# Editing a nanobody against a Ryr domain protein

The target is a ryanodine receptor Ryr domain-containing protein.

Target sequence: MTTKAHTENIARVCHEANRAWCAINGDTSQQPWEEAEGWQRDSAIKGVEFTLANPDAPDSAQHDAWMADKLAQGWTYGPVKDAGAKTHPCLVPFEELPPMQQAKNKLFKAVVLALA

Starting nanobody, numbered sequentially rather than by an antibody scheme: QVQLVESGGGLVQPGGSLRLSCAASGFPPGFFENLHLGWFRQAPGQGLEAVAAITATGKRTYYADSVKGRFTISRDNSKNTLYLQMNSLRAEDTAVYYCAALFFYFLDNDRSEEYWGQGTLVTVSS

Every structure and every effect on binding described here is computed, not measured.

## Trial 1: D108A/N109Y

Once D108A/N109Y is in CDR3, predicted affinity is higher. Y109 keeps the asparagine's contacts with target W66, H88 and C90, and its longer side chain adds a hydrogen bond to target H63. A108 still rests on target W39, while binder R111 gains a salt bridge to target E37. Either edit could be responsible, and both carry forward.

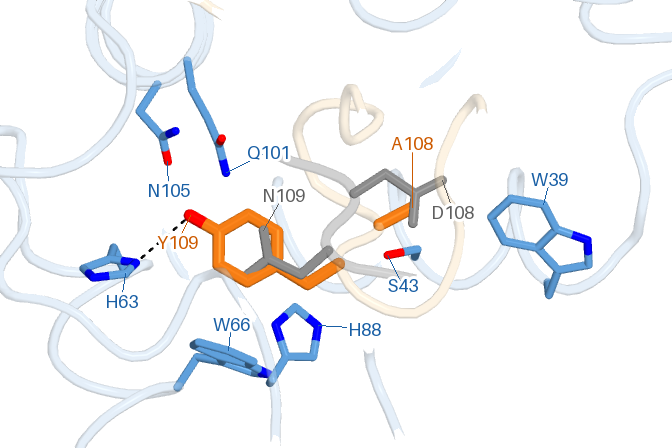
N109Y and D108A near target W39, H63, W66 and H88, with old side chains gray, new ones orange and target residues blue. Each close-up shows one of several predicted models, with close polar atoms joined by dashes; the description keeps to bonds found in a majority of the models.

## Trial 2: T55V/F103L/L107V

Let's talk about T55V/F103L/L107V. It leaves predicted binding about the same, so the running best stays. V55 in CDR2 lies against target Y77 as the threonine does. In CDR3, L103 gives up target M100, while V107 keeps target S43 and F108 and adds A44. Small gains and losses may cancel.

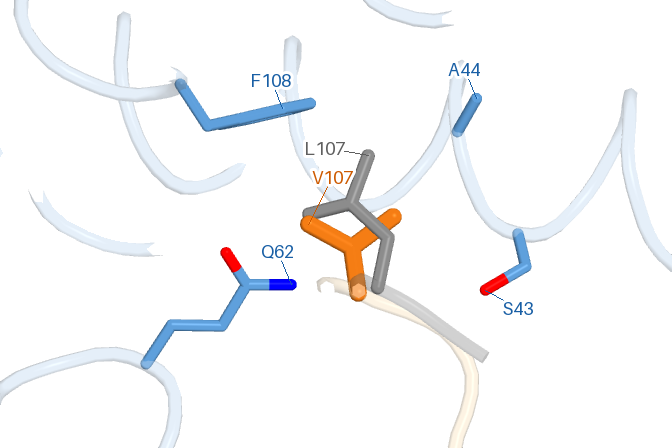
L107V beside target S43, A44 and F108.

## Trial 3: L107G/R111Y

Checked in silico, L107G/R111Y looks like a large downgrade and is dropped. The variant cannot be placed reliably, so we have only the old contacts to go on. Glycine removes the side chain that meets target F108, and tyrosine lacks the charge that pairs with target E37. Either loss could matter.

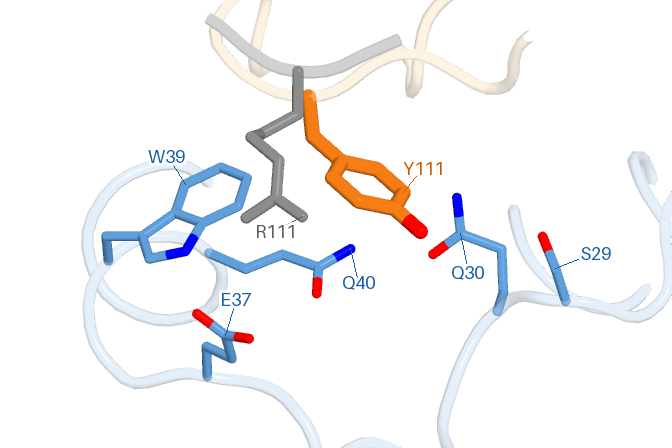
R111Y with target E37, W39 and Q40.

## Trial 4: P28G/A108D

Given P28G/A108D, we would expect weaker binding, and the pair is not kept. G28 in CDR1 trades packing against target N25 for a backbone hydrogen bond to it. D108 leaves target W39 to hydrogen-bond with S43, and binder R111 loses its salt bridge. An acid at 108 may disturb that pairing, which the starting design, also with D108, lacks too.

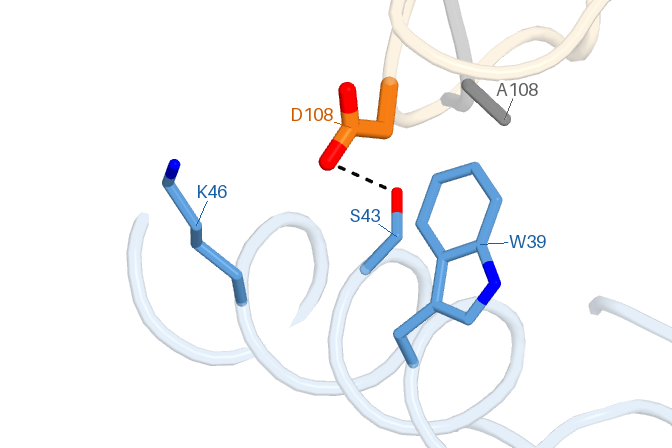
A108D beside target W39, S43 and K46.

## Trial 5: N34F/Y109Q

What N34F/Y109Q does to predicted binding, relative to the running best, is reduce it sharply. No dependable complex emerges, and the variant is discarded. Phenylalanine cannot reproduce N34's hydrogen bond from CDR1 to the backbone of target M100, and glutamine offers target W66 and H88 no ring. Both are plausible causes.

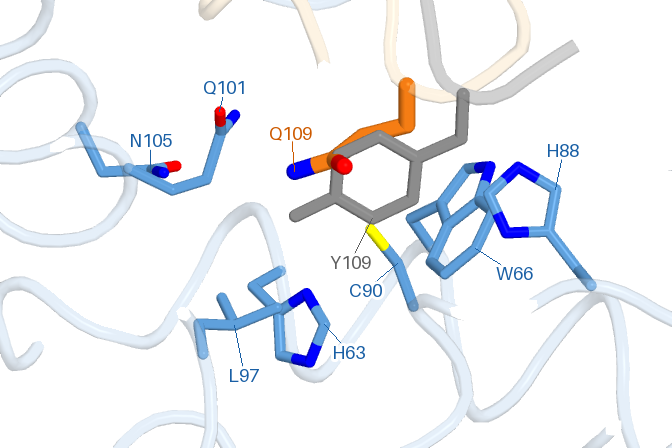
Y109Q among target H63, W66, H88 and C90.

## Trial 6: E33I/F106D/A108N

With E33I/F106D/A108N in the sequence, computed affinity rises, and this becomes the running best. I33 in CDR1 settles against target P99, which the glutamate only grazes, and N108 trades target W39 for an uncharged hydrogen bond to S43. Surprisingly, D106 abandons the phenylalanine's contacts with target C14, N18, K104 and F108. Its neighbours may compensate: the backbone of binder Y105 now bonds to target N18, and binder L107 reaches target K104.

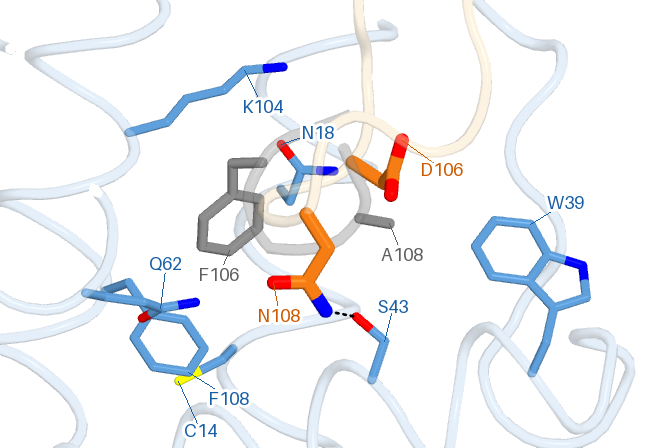
F106D and A108N with target N18, W39, S43, K104 and F108.

## Trial 7: Y109P/R111Y

Consider Y109P/R111Y. It badly hurts modelled binding and is set aside. P109 retains target W66, H88 and C90 but loses H63, and Y111 stays on target W39 without the salt bridge to E37. Much of the packing survives, which suggests that the lost polar links matter.

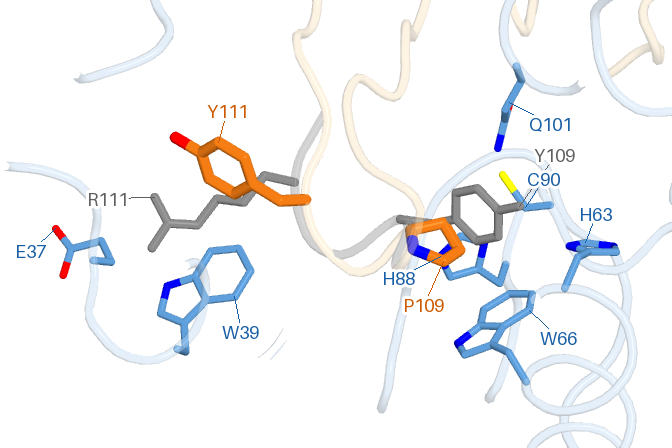
Y109P and R111Y with target E37, W39, H63 and W66.

## Trial 8: F104L/Y109G

In silico, F104L/Y109G looks like a steep downgrade, with no trustworthy binding geometry, so the running best stands. There, both aromatic rings lie against target H88 and C90, with F104 also on target P89 and Y109 on target H63 and W66. Shrinking one side chain and deleting the other probably leaves too little to cover this patch.

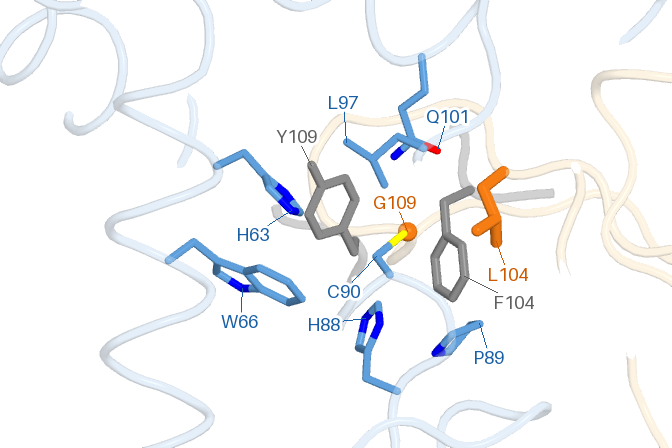
Y109G and F104L around target W66, H88, P89 and C90.

## Trial 9: T55S/L102K/Y109P

Given T55S/L102K/Y109P, expected binding is greatly diminished, and none of the edits is kept. S55 stays on target Y77 and adds a backbone hydrogen bond, while K102 meets target V80 as the leucine does. The visible loss is again between position 109 and target H63, though a charge beside the hydrophobic valine may also cost something.

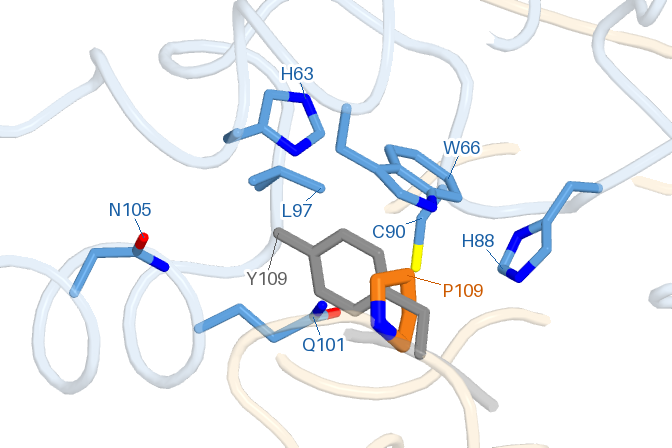
Y109P facing target H63, W66, H88 and C90.

## Trial 10: N34H/R111F

The predicted effect of N34H/R111F is to reduce binding, so it is dropped. H34 preserves the hydrogen bond to the backbone of target M100 and picks up target P99, which binder I33 loses. F111 keeps target W39 but cannot pair with E37. An aromatic ring seems a poor substitute for arginine here.

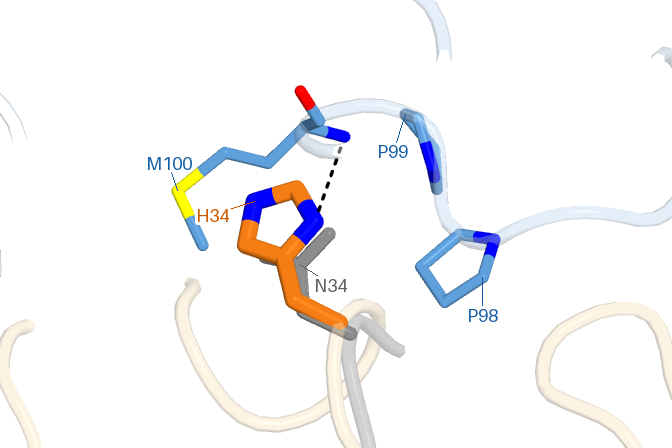
N34H beside target P98, P99 and M100.

## Trial 11: P28G/Y109P

Once P28G/Y109P is in place, predicted affinity is far lower, and the pair is rejected. The complex is too uncertain to read new contacts from. Binder P28 normally leans on target N25, and binder Y109 bonds to target H63. Each edit has appeared in an earlier losing variant, so neither can be singled out.

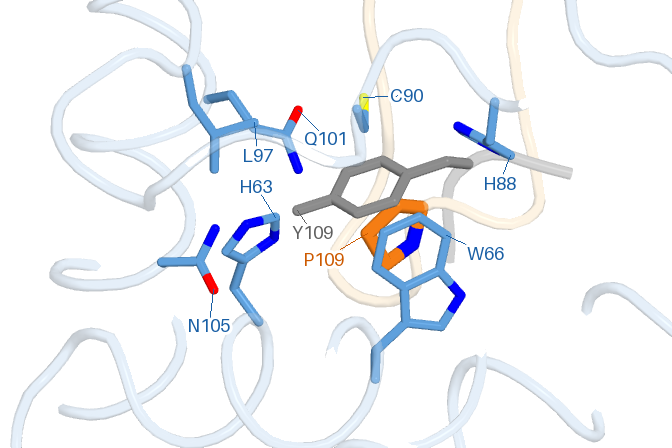
Y109P with target H63, W66 and H88.

## Trial 12: K59R/Y109A/R111E

Let's look at K59R/Y109A/R111E. It hurts computed binding and is not carried forward. R59 in CDR2 makes fuller contact with target E96, but A109 loses target H63 and W66, keeping only C90 and the backbone bond to H88. E111 replaces the salt bridge with a charge that target E37 would tend to repel.

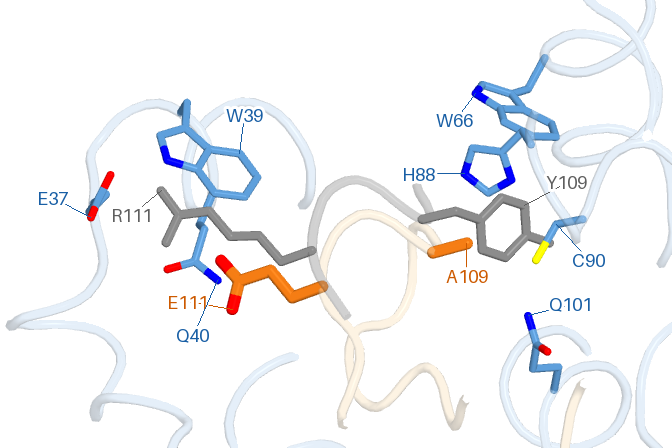
Y109A and R111E with target E37, W39, W66, H88 and C90.

## Trial 13: L102R/F104P

Checked computationally, L102R/F104P looks like an upgrade and becomes the running best. P104 leaves target H88, P89 and C90 for M100 and Q101, and binder Y105 takes over target H88 and P89. Proline restricts the backbone, so it may favor a loop shape that covers both patches. R102 only brushes target V80, but its contribution cannot be separated out.

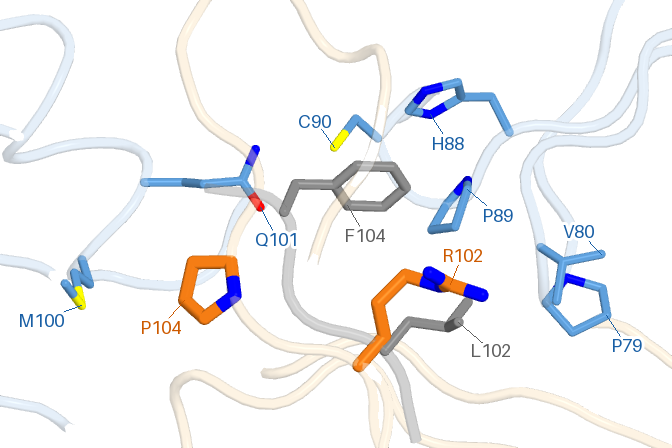
F104P and L102R with target V80, H88, P89, M100 and Q101.

## Trial 14: A53W/R60H/Y62W

Given A53W/R60H/Y62W in CDR2, we would expect much weaker binding, and the running best is unchanged. The tryptophans keep the old contacts along target Y77 to P79, but binder I54 and T55 lose their backbone hydrogen bonds to target Y77, perhaps because the bulk displaces the loop. H60 also forfeits target P93 and the salt bridge to E96.

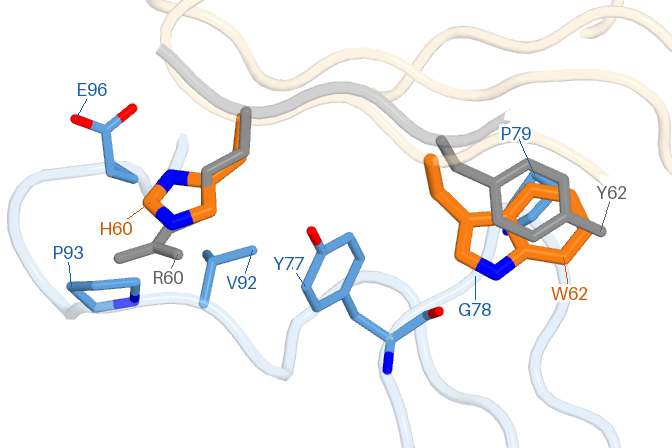
R60H and Y62W with target Y77, P79, V92 and E96.

## Trial 15: R60Q/R102Y

What R60Q/R102Y does to modelled binding is reduce it, so it is left behind. Y102 finds target H88 and P89, but binder F103 loses target N25 and D27. Q60, like the histidine, still touches target V92 and E96 while losing P93 and the salt bridge. This points toward a long, positive side chain at 60.

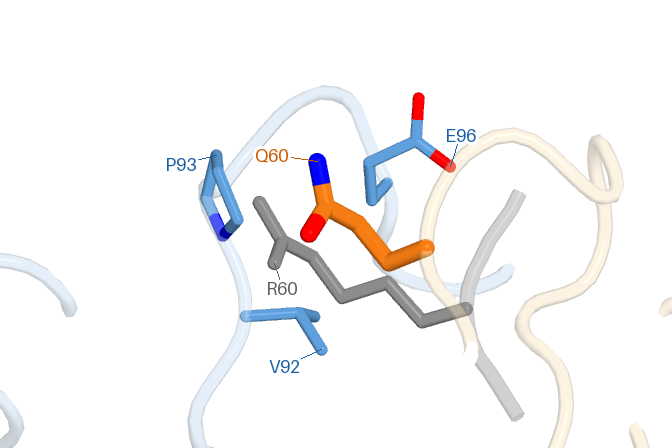
R60Q beside target V92, P93 and E96.

## Trial 16: P28S/F31T/R111H

With P28S/F31T/R111H in the sequence, predicted affinity falls steeply, and the variant, which has no reliable placement, is discarded. Binder P28 only skims target N25, so the other edits are likelier causes. Threonine removes the ring lying against target N25 and M100, and histidine, shorter and mostly neutral, is a poor partner for target E37.

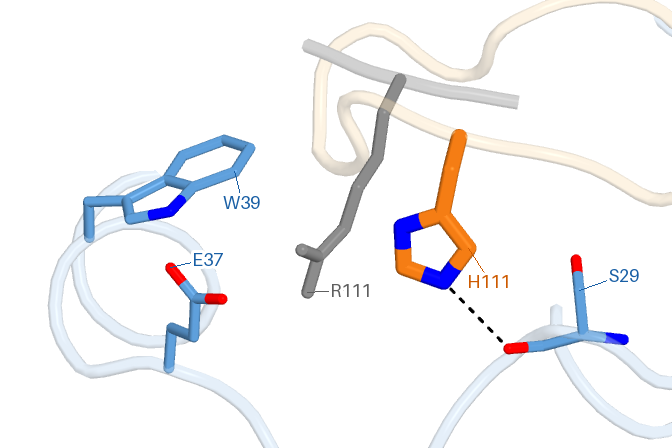
R111H near target S29, E37 and W39.

## Trial 17: P104M/D106Y

Take P104M/D106Y. It greatly hurts predicted binding and is dropped. M104 shifts from target M100 to P89 and C90, while binder Y105 loses target H88 and binder F103 loses target N25 and D27. Y106 gains packing with target N18 and F108, apparently too little to offset undoing the loop arrangement seen with proline.

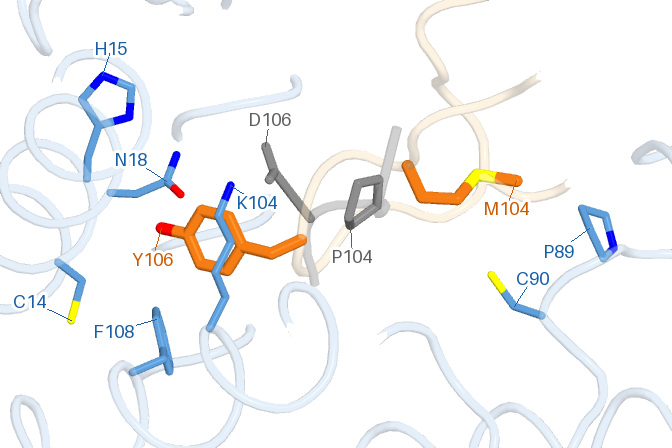
D106Y and P104M with target N18, P89, C90 and F108.

## Trial 18: D106K/R111L

Checked in silico, D106K/R111L looks like a major downgrade and is not kept. K106 hydrogen-bonds to target Q30, which the aspartate scarcely reaches, while L111 rests on target W39 with no salt bridge to E37. That loss is one likely cause, and a positive charge near target K104 could be another.

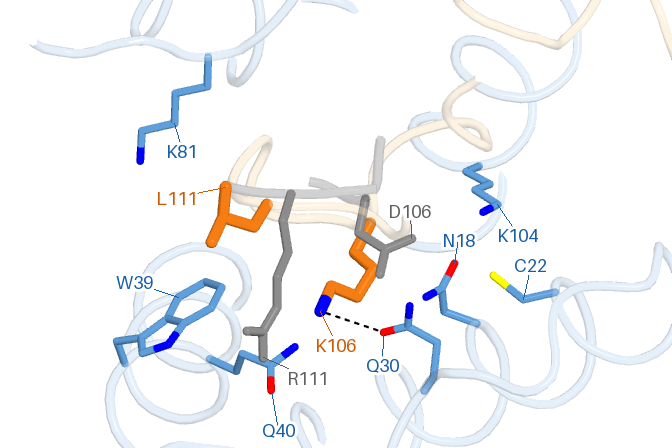
D106K and R111L with target Q30, W39, K81 and K104.

## The best design: E33I/L102R/F104P/F106D/D108N/N109Y

The best design comes from trial 13, building on trials 1 and 6. It is predicted to bind far better than the start, with moderate confidence in its modelled interface.

Final sequence: QVQLVESGGGLVQPGGSLRLSCAASGFPPGFFINLHLGWFRQAPGQGLEAVAAITATGKRTYYADSVKGRFTISRDNSKNTLYLQMNSLRAEDTAVYYCAARFPYDLNYDRSEEYWGQGTLVTVSS

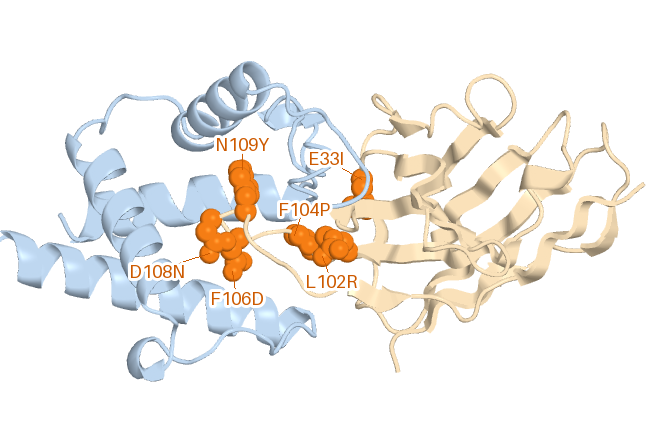
The whole final complex, with the target pale blue, the binder pale orange and side chains that differ from the start as orange spheres.

## What this target wants from a binder

In CDR3, the predictions favor tyrosine at 109, to lie against target W66, H88 and C90 and hydrogen-bond to H63, and arginine at 111, to pair with target E37. Every variant replacing either fares worse, although no edit is tested alone. They also favor binder P104 against target M100 and Q101, with binder Y105 covering target H88 and P89. Position 107 suits an aliphatic side chain facing target F108, and 108 a small, neutral one.

In CDR2, the favored features are binder R60, paired with target E96, and a backbone close enough to bond to target Y77. In CDR1, they are hydrophobic side chains at 31 and 33, against target M100 and P99 respectively, and a hydrogen-bonding side chain at 34.

The predictions argue against removing either arginine salt bridge, shrinking binder Y109, putting aspartate at 108 or crowding CDR2 with tryptophans. Extra contact alone is a poor guide: binder D106 hardly engages the target, yet it belongs to the design with the best predicted binding.